Scientist: The target is the acyl-CoA thioester hydrolase YbgC from Planctomycetota: MPADTLLHYSHEFRVAYHQTDGQRRVHHSNYLNFFEDARVEMLRAGGVRYKDVEDSGRLLVVTEMNVQYHAAAEFDDWLRLDVVVTEIRKVRLRHHYDVFRDQTLIASADSTIACVGADGRPKKLPAKFLDLAAHLDQA

The starting design is a 74-residue minibinder: GIEVRWAPDGREVTIRARGVRLRDYGRAIESARAELLALMFERLGLAPNEVDLLPPEYDRRARVLIVTAAVAPN

Predicted complex (target, then binder):
């Protein structure tokens, strides 16, 4: 179902050398980049290009990110990032993220994202997102 | 409702949580994981780095969340 890929998505990737801080570990700040990449690719998989959202005058801004670090990841690790949309409102989204190396939980997170216009004021999410909200309420 | 079940070999423990709405998913997972780590410590004396927190299972329609911890292989 197309709507399912906009509600949850698995993003797999290999840790690049430049994502480590030379101490053999992924620097904690790079997880925010991994989360963003996963959100962008989840939208793409569901038929939504992030650039088209921006071209429509909508900016998706992270207003809160809570990250828990459970284990270290290193250069060349193959990671799976599971992202789940947990809430859709008119002008905000929430997600949960789990990062795994095999069965080992590396990190988990929750985010809140606001949709704003160029003037910084709240702006409604694209209709495709708002249509998905009914599925979350019914589930 | 929350149910805790240990595997017969005592090396895996599962929390089944009912009534978990998708909007509560993140909080429910983190709460379950904290409890699983506490259970592993209480019963087996394992530190968090000796425990694998396995990928969760969630049935959105049934609102059932299942989270499992297992003794990490070395």
């Amino acid at each position: 179902m197309p709507a399912d890929t906009l509600l949850h998505y698995s993003h797999e990737f290999r840790v690049a050398y430049h994502q480590t801080d030379g101490q053999r570990r992924v620097h904690h700040s790079n997880y925010l980049n991994f989360f963003e990449d996963a959100r962008v690719e989840m939208l793409r998989a569901g038929g939504v290009r992030y650039k088209d959202v921006e071209d429509s005058g909508r900016l998706l801004v992270v207003t809160e990110m809570n990250v828990q670090y459970h284990a270290a990841a290193e250069f060349d690790d193959w990671l799976r990032l599971d992202v789940v949309v947990t809430e859709i409102r008119k002008v905000r989204l929430r997600h949960h993220y789990d990062v795994f190396r095999d069965q080992t939980l590396i990190a988990s997170a929750d985010s809140t994202i606001a949709c704003v216009g160029a003037d910084g004021r709240p702006k409604k999410l694209p209709a495709k997102f708002l249509d998905l909200a009914a599925h979350l309420d019914q589930a | 409702g929350i149910e805790v079940r240990w595997a017969p070999d005592g090396r895996e423990v599962t929390i089944r949580a009912r009534g978990v709405r998708l909007r509560d998913y993140g909080r429910a997972i983190e709460s379950a994981r904290a409890e699983l780590l506490a259970l592993m410590f209480e019963r087996l004396g394992l530190a968090p780095n000796e425990v694998d927190l396995l990928p969760p299972e969630y049935d959105r329609r049934a609102r059932v969340l299942i989270v499992t911890a297992a003794v990490a292989p070395n």

How does it sit?

Colleague: Every structure and binding outcome here comes from a model, not a measurement. The binder lays its first helix across the target's strands. Its Y25 rests on target V84, T86 and H96, and its R33 forms a salt bridge with target D98. Binder residues 52 to 56 run along target F100 and Q103 to L105, while L22 and R23 reach the target's tail. This is our first template, the design each step is compared with until a better one replaces it.

Scientist: We begin with Y to P at position 25 and L to M at 53. Y25 covers that strand patch, and L53 touches target L105. Gain or loss for binding?

Colleague: A large predicted loss, with no reliable pose. Proline removes the aromatic ring and a backbone hydrogen-bond donor, so it is the likelier culprit, though the mutations aren't separated.

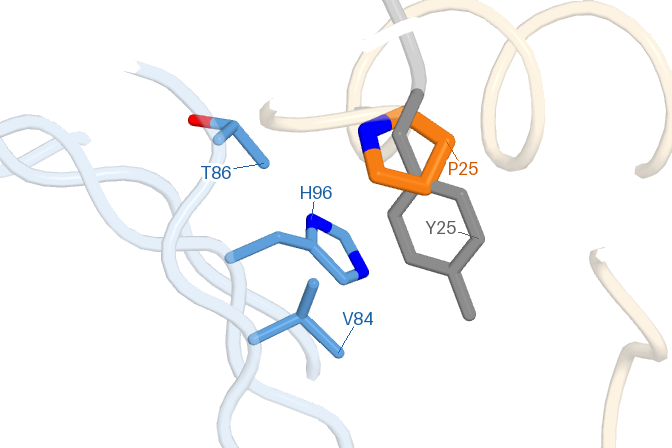
Y to P at position 25, overlaid on the template's pose near target V84, T86 and H96, with the old side chain gray, the new orange and target residues blue. Each close-up shows one of several predicted models, with close polar atoms joined by dashes; the text goes by what most predictions agree on, which may be fewer bonds.

Scientist: Take R to E at position 5, G to D at 10 and A to R at 72. None has a steady target contact. Better or worse?

Colleague: Better, in the prediction, so this becomes the template. R72 only grazes target T104, E5 and D10 make no lasting contact, and binder R60 comes off target A139. The contacts don't explain the gain.

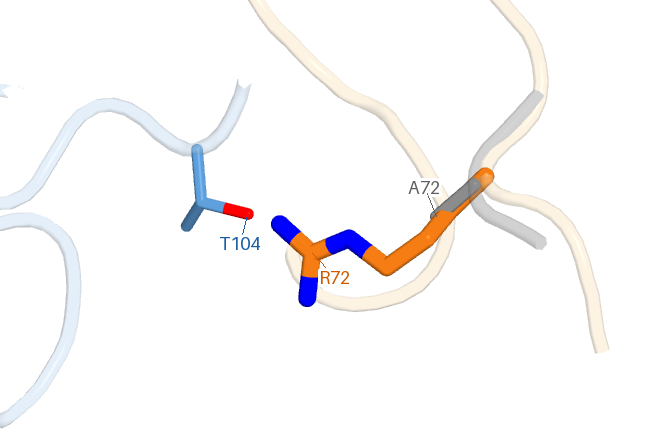
A to R at position 72, with target T104.

Scientist: Now R to Q at position 33, L to R at 54 and R to V at 60. R33 pairs with target D98 and lies on L105, L54 meets target Q103, and R60 brushes target H135 and L136. Stronger or weaker?

Colleague: Predicted to be much weaker, with no dependable placement. Glutamine has no charge to offer D98, which may matter, but either loop mutation could contribute.

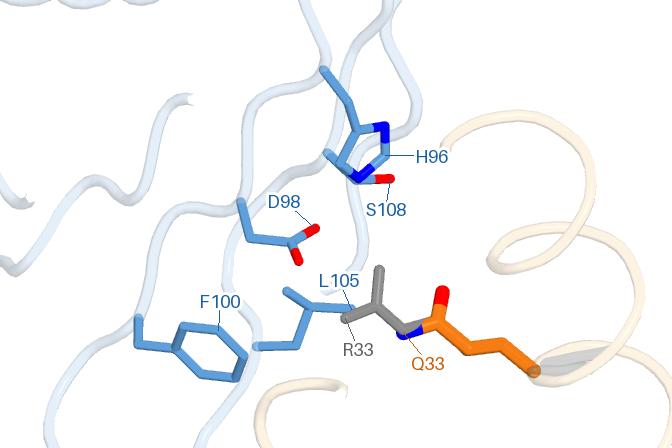
R to Q at position 33, overlaid on the template's pose near target D98 and L105.

Scientist: What about I to R at position 2, L to P at 54 and A to R at 70? Only L54 has a steady contact, with target Q103. Gain or loss?

Colleague: A predicted wash, so the template stays. P54 still meets Q103, and R70 skims it. Binder R60 gains a salt bridge with target D4, while R23 and Y25 lose their contacts with target T86. Those changes may cancel.

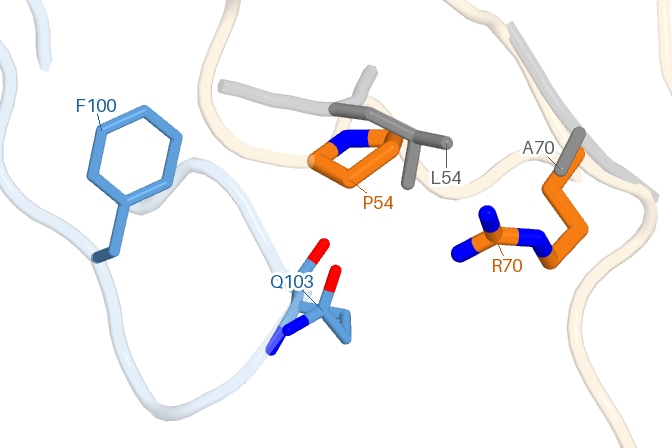
L to P at position 54 and A to R at 70, with target F100 and Q103.

Scientist: Next come R to H at position 23, R to K at 61 and R to V at 63. R23 has a backbone hydrogen bond to target T86 and sits near the like-charged target R89. R61 has no steady partner, and R63 grazes target A139. Better or worse?

Colleague: Worse, the model says. H23 keeps the backbone bond without the charge conflict, and V63 settles against A139. That looks helpful, so the contacts leave the loss unexplained.

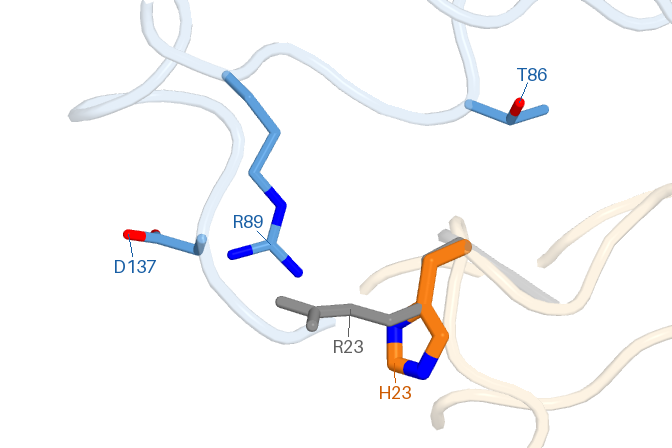
R to H at position 23, with target T86, R89 and D137.

Scientist: Try R to Q at position 23, D to N at 52 and P to V at 55. R23 bonds to target T86, D52 lightly touches target Q103 and T104, and P55 lies on target F100. Stronger or weaker?

Colleague: Weaker, as predicted. Q23 keeps the bond, V55 stays on F100, and N52 meets Q103 and hydrogen-bonds to T104. Losing proline's rigidity could cost something, but no single cause is isolated.

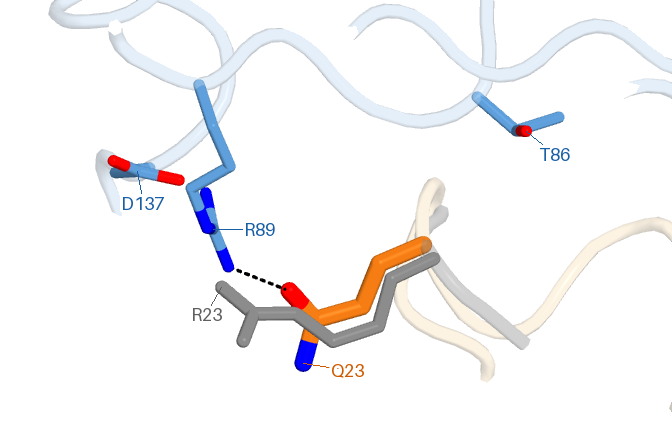
R to Q at position 23, with target T86, R89 and D137.

Scientist: Consider L to V at position 54 and R to K at 60. L54 rests on target Q103, and R60 brushes target H135 and L136. Gain or loss?

Colleague: A predicted loss. V54 only skims target F100 and Q103, and K60 lies against target A139. Valine branches right beside the backbone, which may suit this loop poorly, though lysine could share the blame.

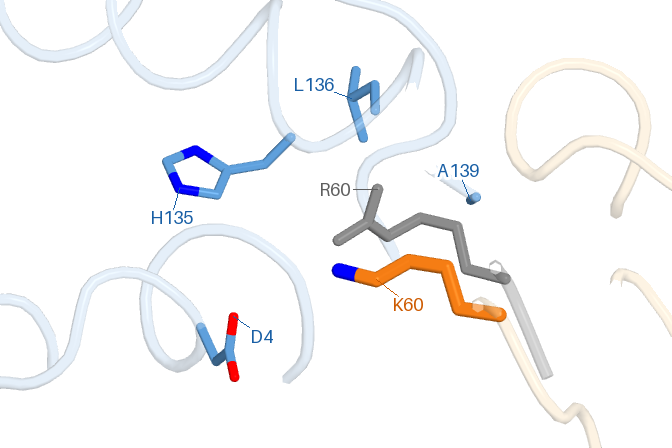
R to K at position 60, with target D4, H135, L136 and A139.

Scientist: Then R to A at position 23 and Y to R at 25, the residues that bond to target T86 and cover target V84, T86 and H96. Better or worse?

Colleague: Far worse by prediction, with no convincing complex. A flexible, charged arginine is probably a poor substitute for a flat ring on that partly nonpolar patch. Shortening residue 23 may add to the cost.

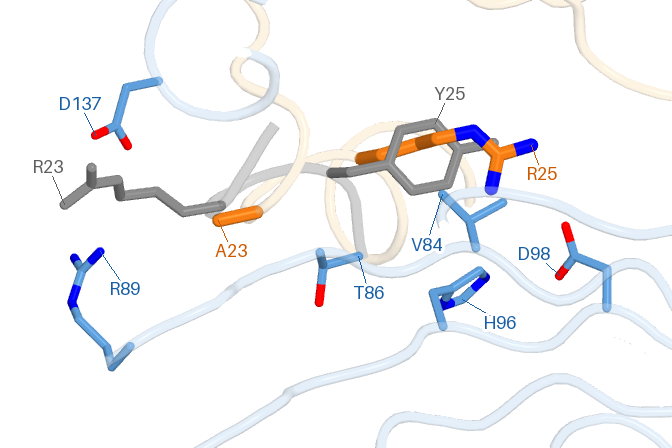
R to A at position 23 and Y to R at 25, with target V84, T86, R89 and H96.

Scientist: How about E to T at position 30 and P to M at 55? In this template E30 touches target Q68, and P55 target F100. Stronger or weaker?

Colleague: Neither; predicted binding is equivalent, and the template stays. M55 reaches target R80, F100 and Q103, with a backbone hydrogen bond to Q103, while T30 makes only glancing contacts. Binder L22 and R23 find new partners, but R23 and Y25 come off target T86. It looks like a trade.

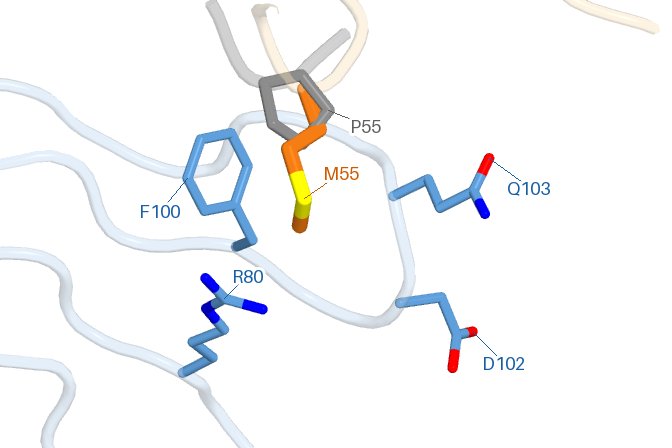
P to M at position 55, with target R80, F100 and Q103.

Scientist: Take L to Y at position 22, R to E at 23 and E to Y at 30. L22 lies on target T86 and L136, R23 bonds to T86, and E30 meets target Q68. Gain or loss?

Colleague: A large computed loss, and the pose becomes uncertain. Two bulky rings may crowd the helix face. Glutamate might complement target R89, but it could also repel target D137.

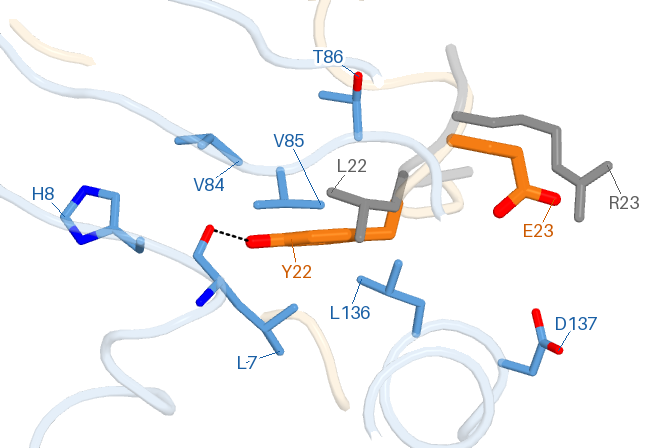
L to Y at position 22 and R to E at 23, with target T86, L136 and D137.

Scientist: Now R to H at position 33 and P to A at 55. R33 holds target D98 and L105, and P55 touches target F100. Better or worse?

Colleague: Much worse, in the model, which finds no firm pose. Histidine is shorter and mostly uncharged, so the salt bridge probably goes. Alanine also offers F100 less surface.

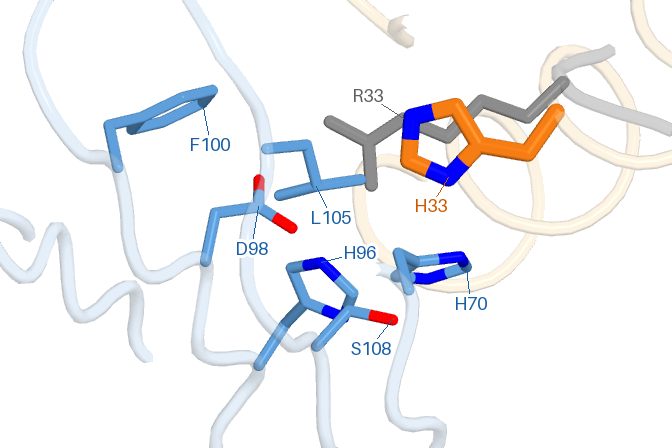
R to H at position 33, with target D98, F100 and L105.

Scientist: And L to I at position 54 with R to K at 61? L54 meets target Q103, and R61 has no steady contact. Stronger or weaker?

Colleague: Predicted weaker, although I54 still meets Q103. Isoleucine branches as valine does, which fits the suspicion about this loop. But K61 also appeared in an earlier loss, so either could be responsible.

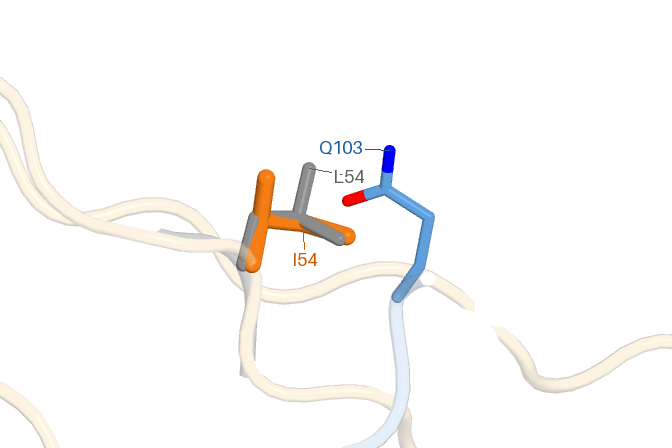
L to I at position 54, with target Q103.

Scientist: Next are Y to W at position 25, E to A at 30 and R to K at 33. Y25 covers target V84, T86 and H96, E30 touches target Q68, and R33 pairs with target D98. Gain or loss?

Colleague: A heavy predicted loss, with no trustworthy placement. Keeping a ring and a positive charge isn't enough in this combination. Tryptophan may be too large, or lysine may lack the reach and broad hydrogen-bonding tip of arginine.

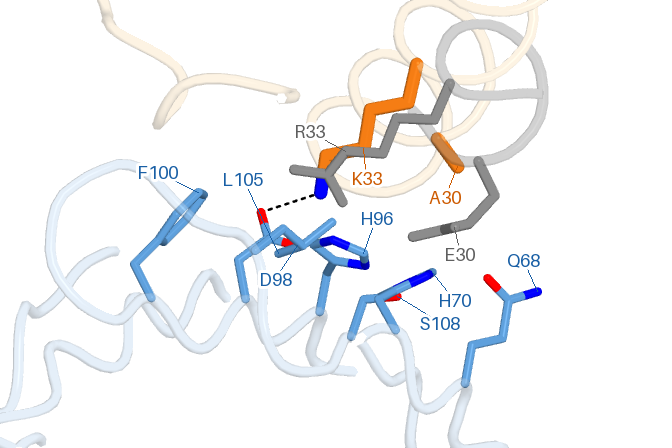
R to K at position 33 and E to A at 30, with target Q68, D98 and L105.

Scientist: Try G to S at position 1, I to T at 29 and R to E at 61. Only I29 has a steady contact, with target H96. Better or worse?

Colleague: Better, by prediction, and it becomes the template. None of the new residues holds the target, but binder E30 now rests on H96. The smaller threonine may let the helix settle differently, though no mutation can be credited alone.

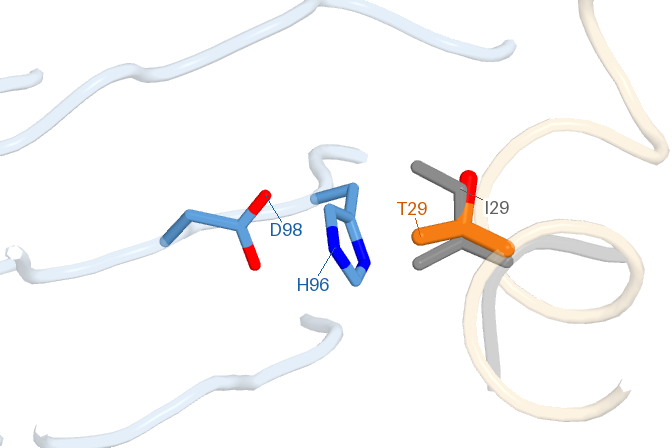
I to T at position 29, with target H96 and D98.

Scientist: What of F to R at position 41 and I to V at 66? Neither has a steady target contact. Stronger or weaker?

Colleague: Predicted stronger, so these are carried into the template. Both remain off the interface, yet the target's N-terminus joins in. Binder L22 meets target P2, Y25 meets target M1, and Y58 forms a backbone hydrogen bond with M1. The effect is presumably indirect.

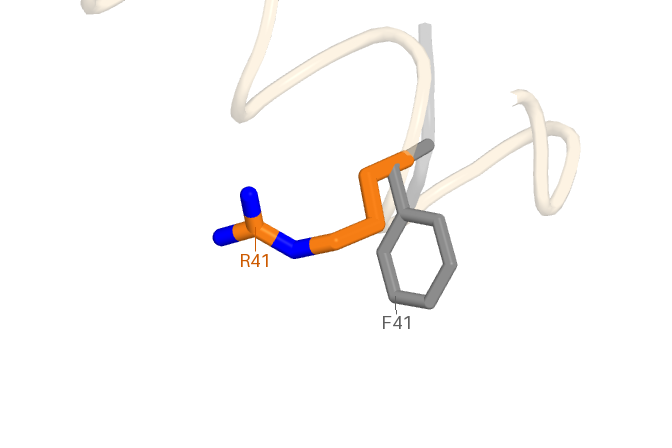
F to R at position 41, with no target residue close enough to draw.

Scientist: Consider L to M at position 22, Y to L at 25 and G to D at 26. L22 touches target P2 and L136, Y25 covers target M1, V84, T86 and H96, and G26 just brushes target T86, H96 and D110. Gain or loss?

Colleague: A large modelled loss, without a reliable pose. Leucine lacks the ring's broad face, and aspartate adds bulk and negative charge near D110. Either could unseat the helix.

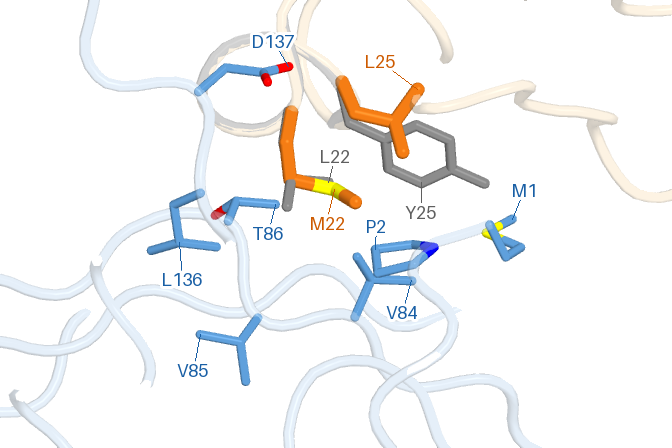
Y to L at position 25 and L to M at 22, overlaid on the template's pose near target M1, P2, V84, T86 and L136.

Scientist: Take L to P at position 54 and A to R at 70, now without the mutation at 2. L54 meets target Q103, and A70 has no steady partner. Better or worse?

Colleague: Neither; predicted binding is about equal, and the template stays. P54 keeps Q103 and R70 hydrogen-bonds to it, but binder Y25 again slips off target T86, perhaps offsetting the new bond.

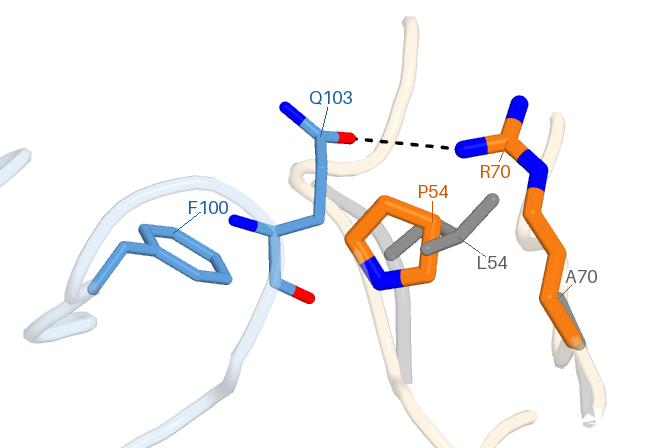
L to P at position 54 and A to R at 70, with target F100 and Q103.

Scientist: Now D to N at position 52 and L to T at 53. D52 hydrogen-bonds to target T104, and L53 lies on target L105. Stronger or weaker?

Colleague: Weaker, the model suggests. N52 keeps the bond and adds target Q103, but T53 only grazes L105 and its neighbours. Binder R23 gains a salt bridge with target E87, while the contacts with target M1 and P2 disappear. Small, polar threonine probably covers L105 poorly, though N52 has now featured in two losses.

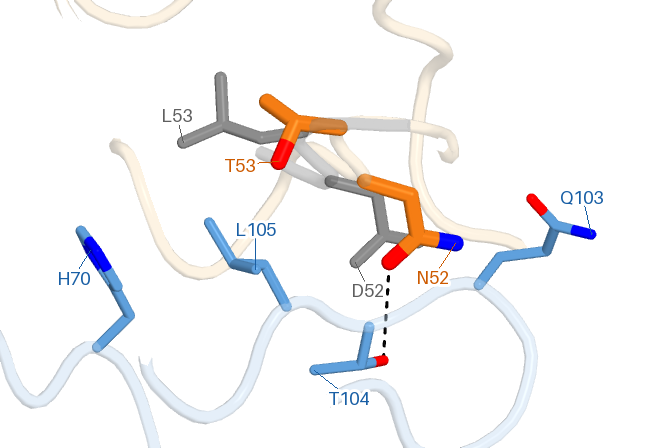
D to N at position 52 and L to T at 53, with target Q103, T104 and L105.

Scientist: Which design comes out best overall?

Colleague: The template that took in R41 and V66: SIEVEWAPDDREVTIRARGVRLRDYGRATESARAELLALMRERLGLAPNEVDLLPPEYDREARVLVVTAAVRPN

It also carries S1, E5, D10, T29, E61 and R72. Its modelled interface is confident, and it is predicted to bind far better than the start.

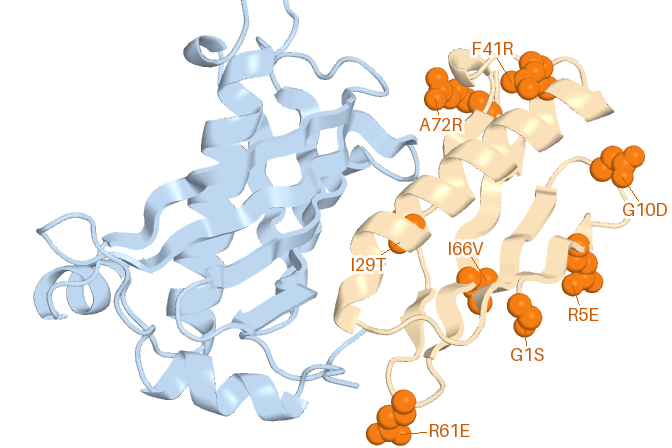
The final complex, with the target pale blue, the binder pale orange and side chains that differ from the start as orange spheres.

Scientist: So what does this target want from a binder?

Colleague: The predictions favor tyrosine at binder position 25, over target M1, V84, T86 and H96, and arginine at 33, against target D98 and L105. Every variant replacing either lost its pose, though always with other mutations present.

Around those, they favor leucine at 22 for target P2 and L136, glycine at 26, aspartate at 52 for target T104, and leucine at 53 for target L105. Target Q103 accepts leucine or proline at 54, and target F100 accepts proline or methionine at 55, within the combinations tried. Binder Y58 bonds to target M1, and R60 to the backbone of target H135 and L136. R23 seems worth keeping despite nearby target R89.

They discourage extra bulk on the helix face and valine or isoleucine at 54. New contacts alone don't ensure a predicted gain: the improvements came from mutating residues at the rim of the interface or away from it, with the central side chains left in place.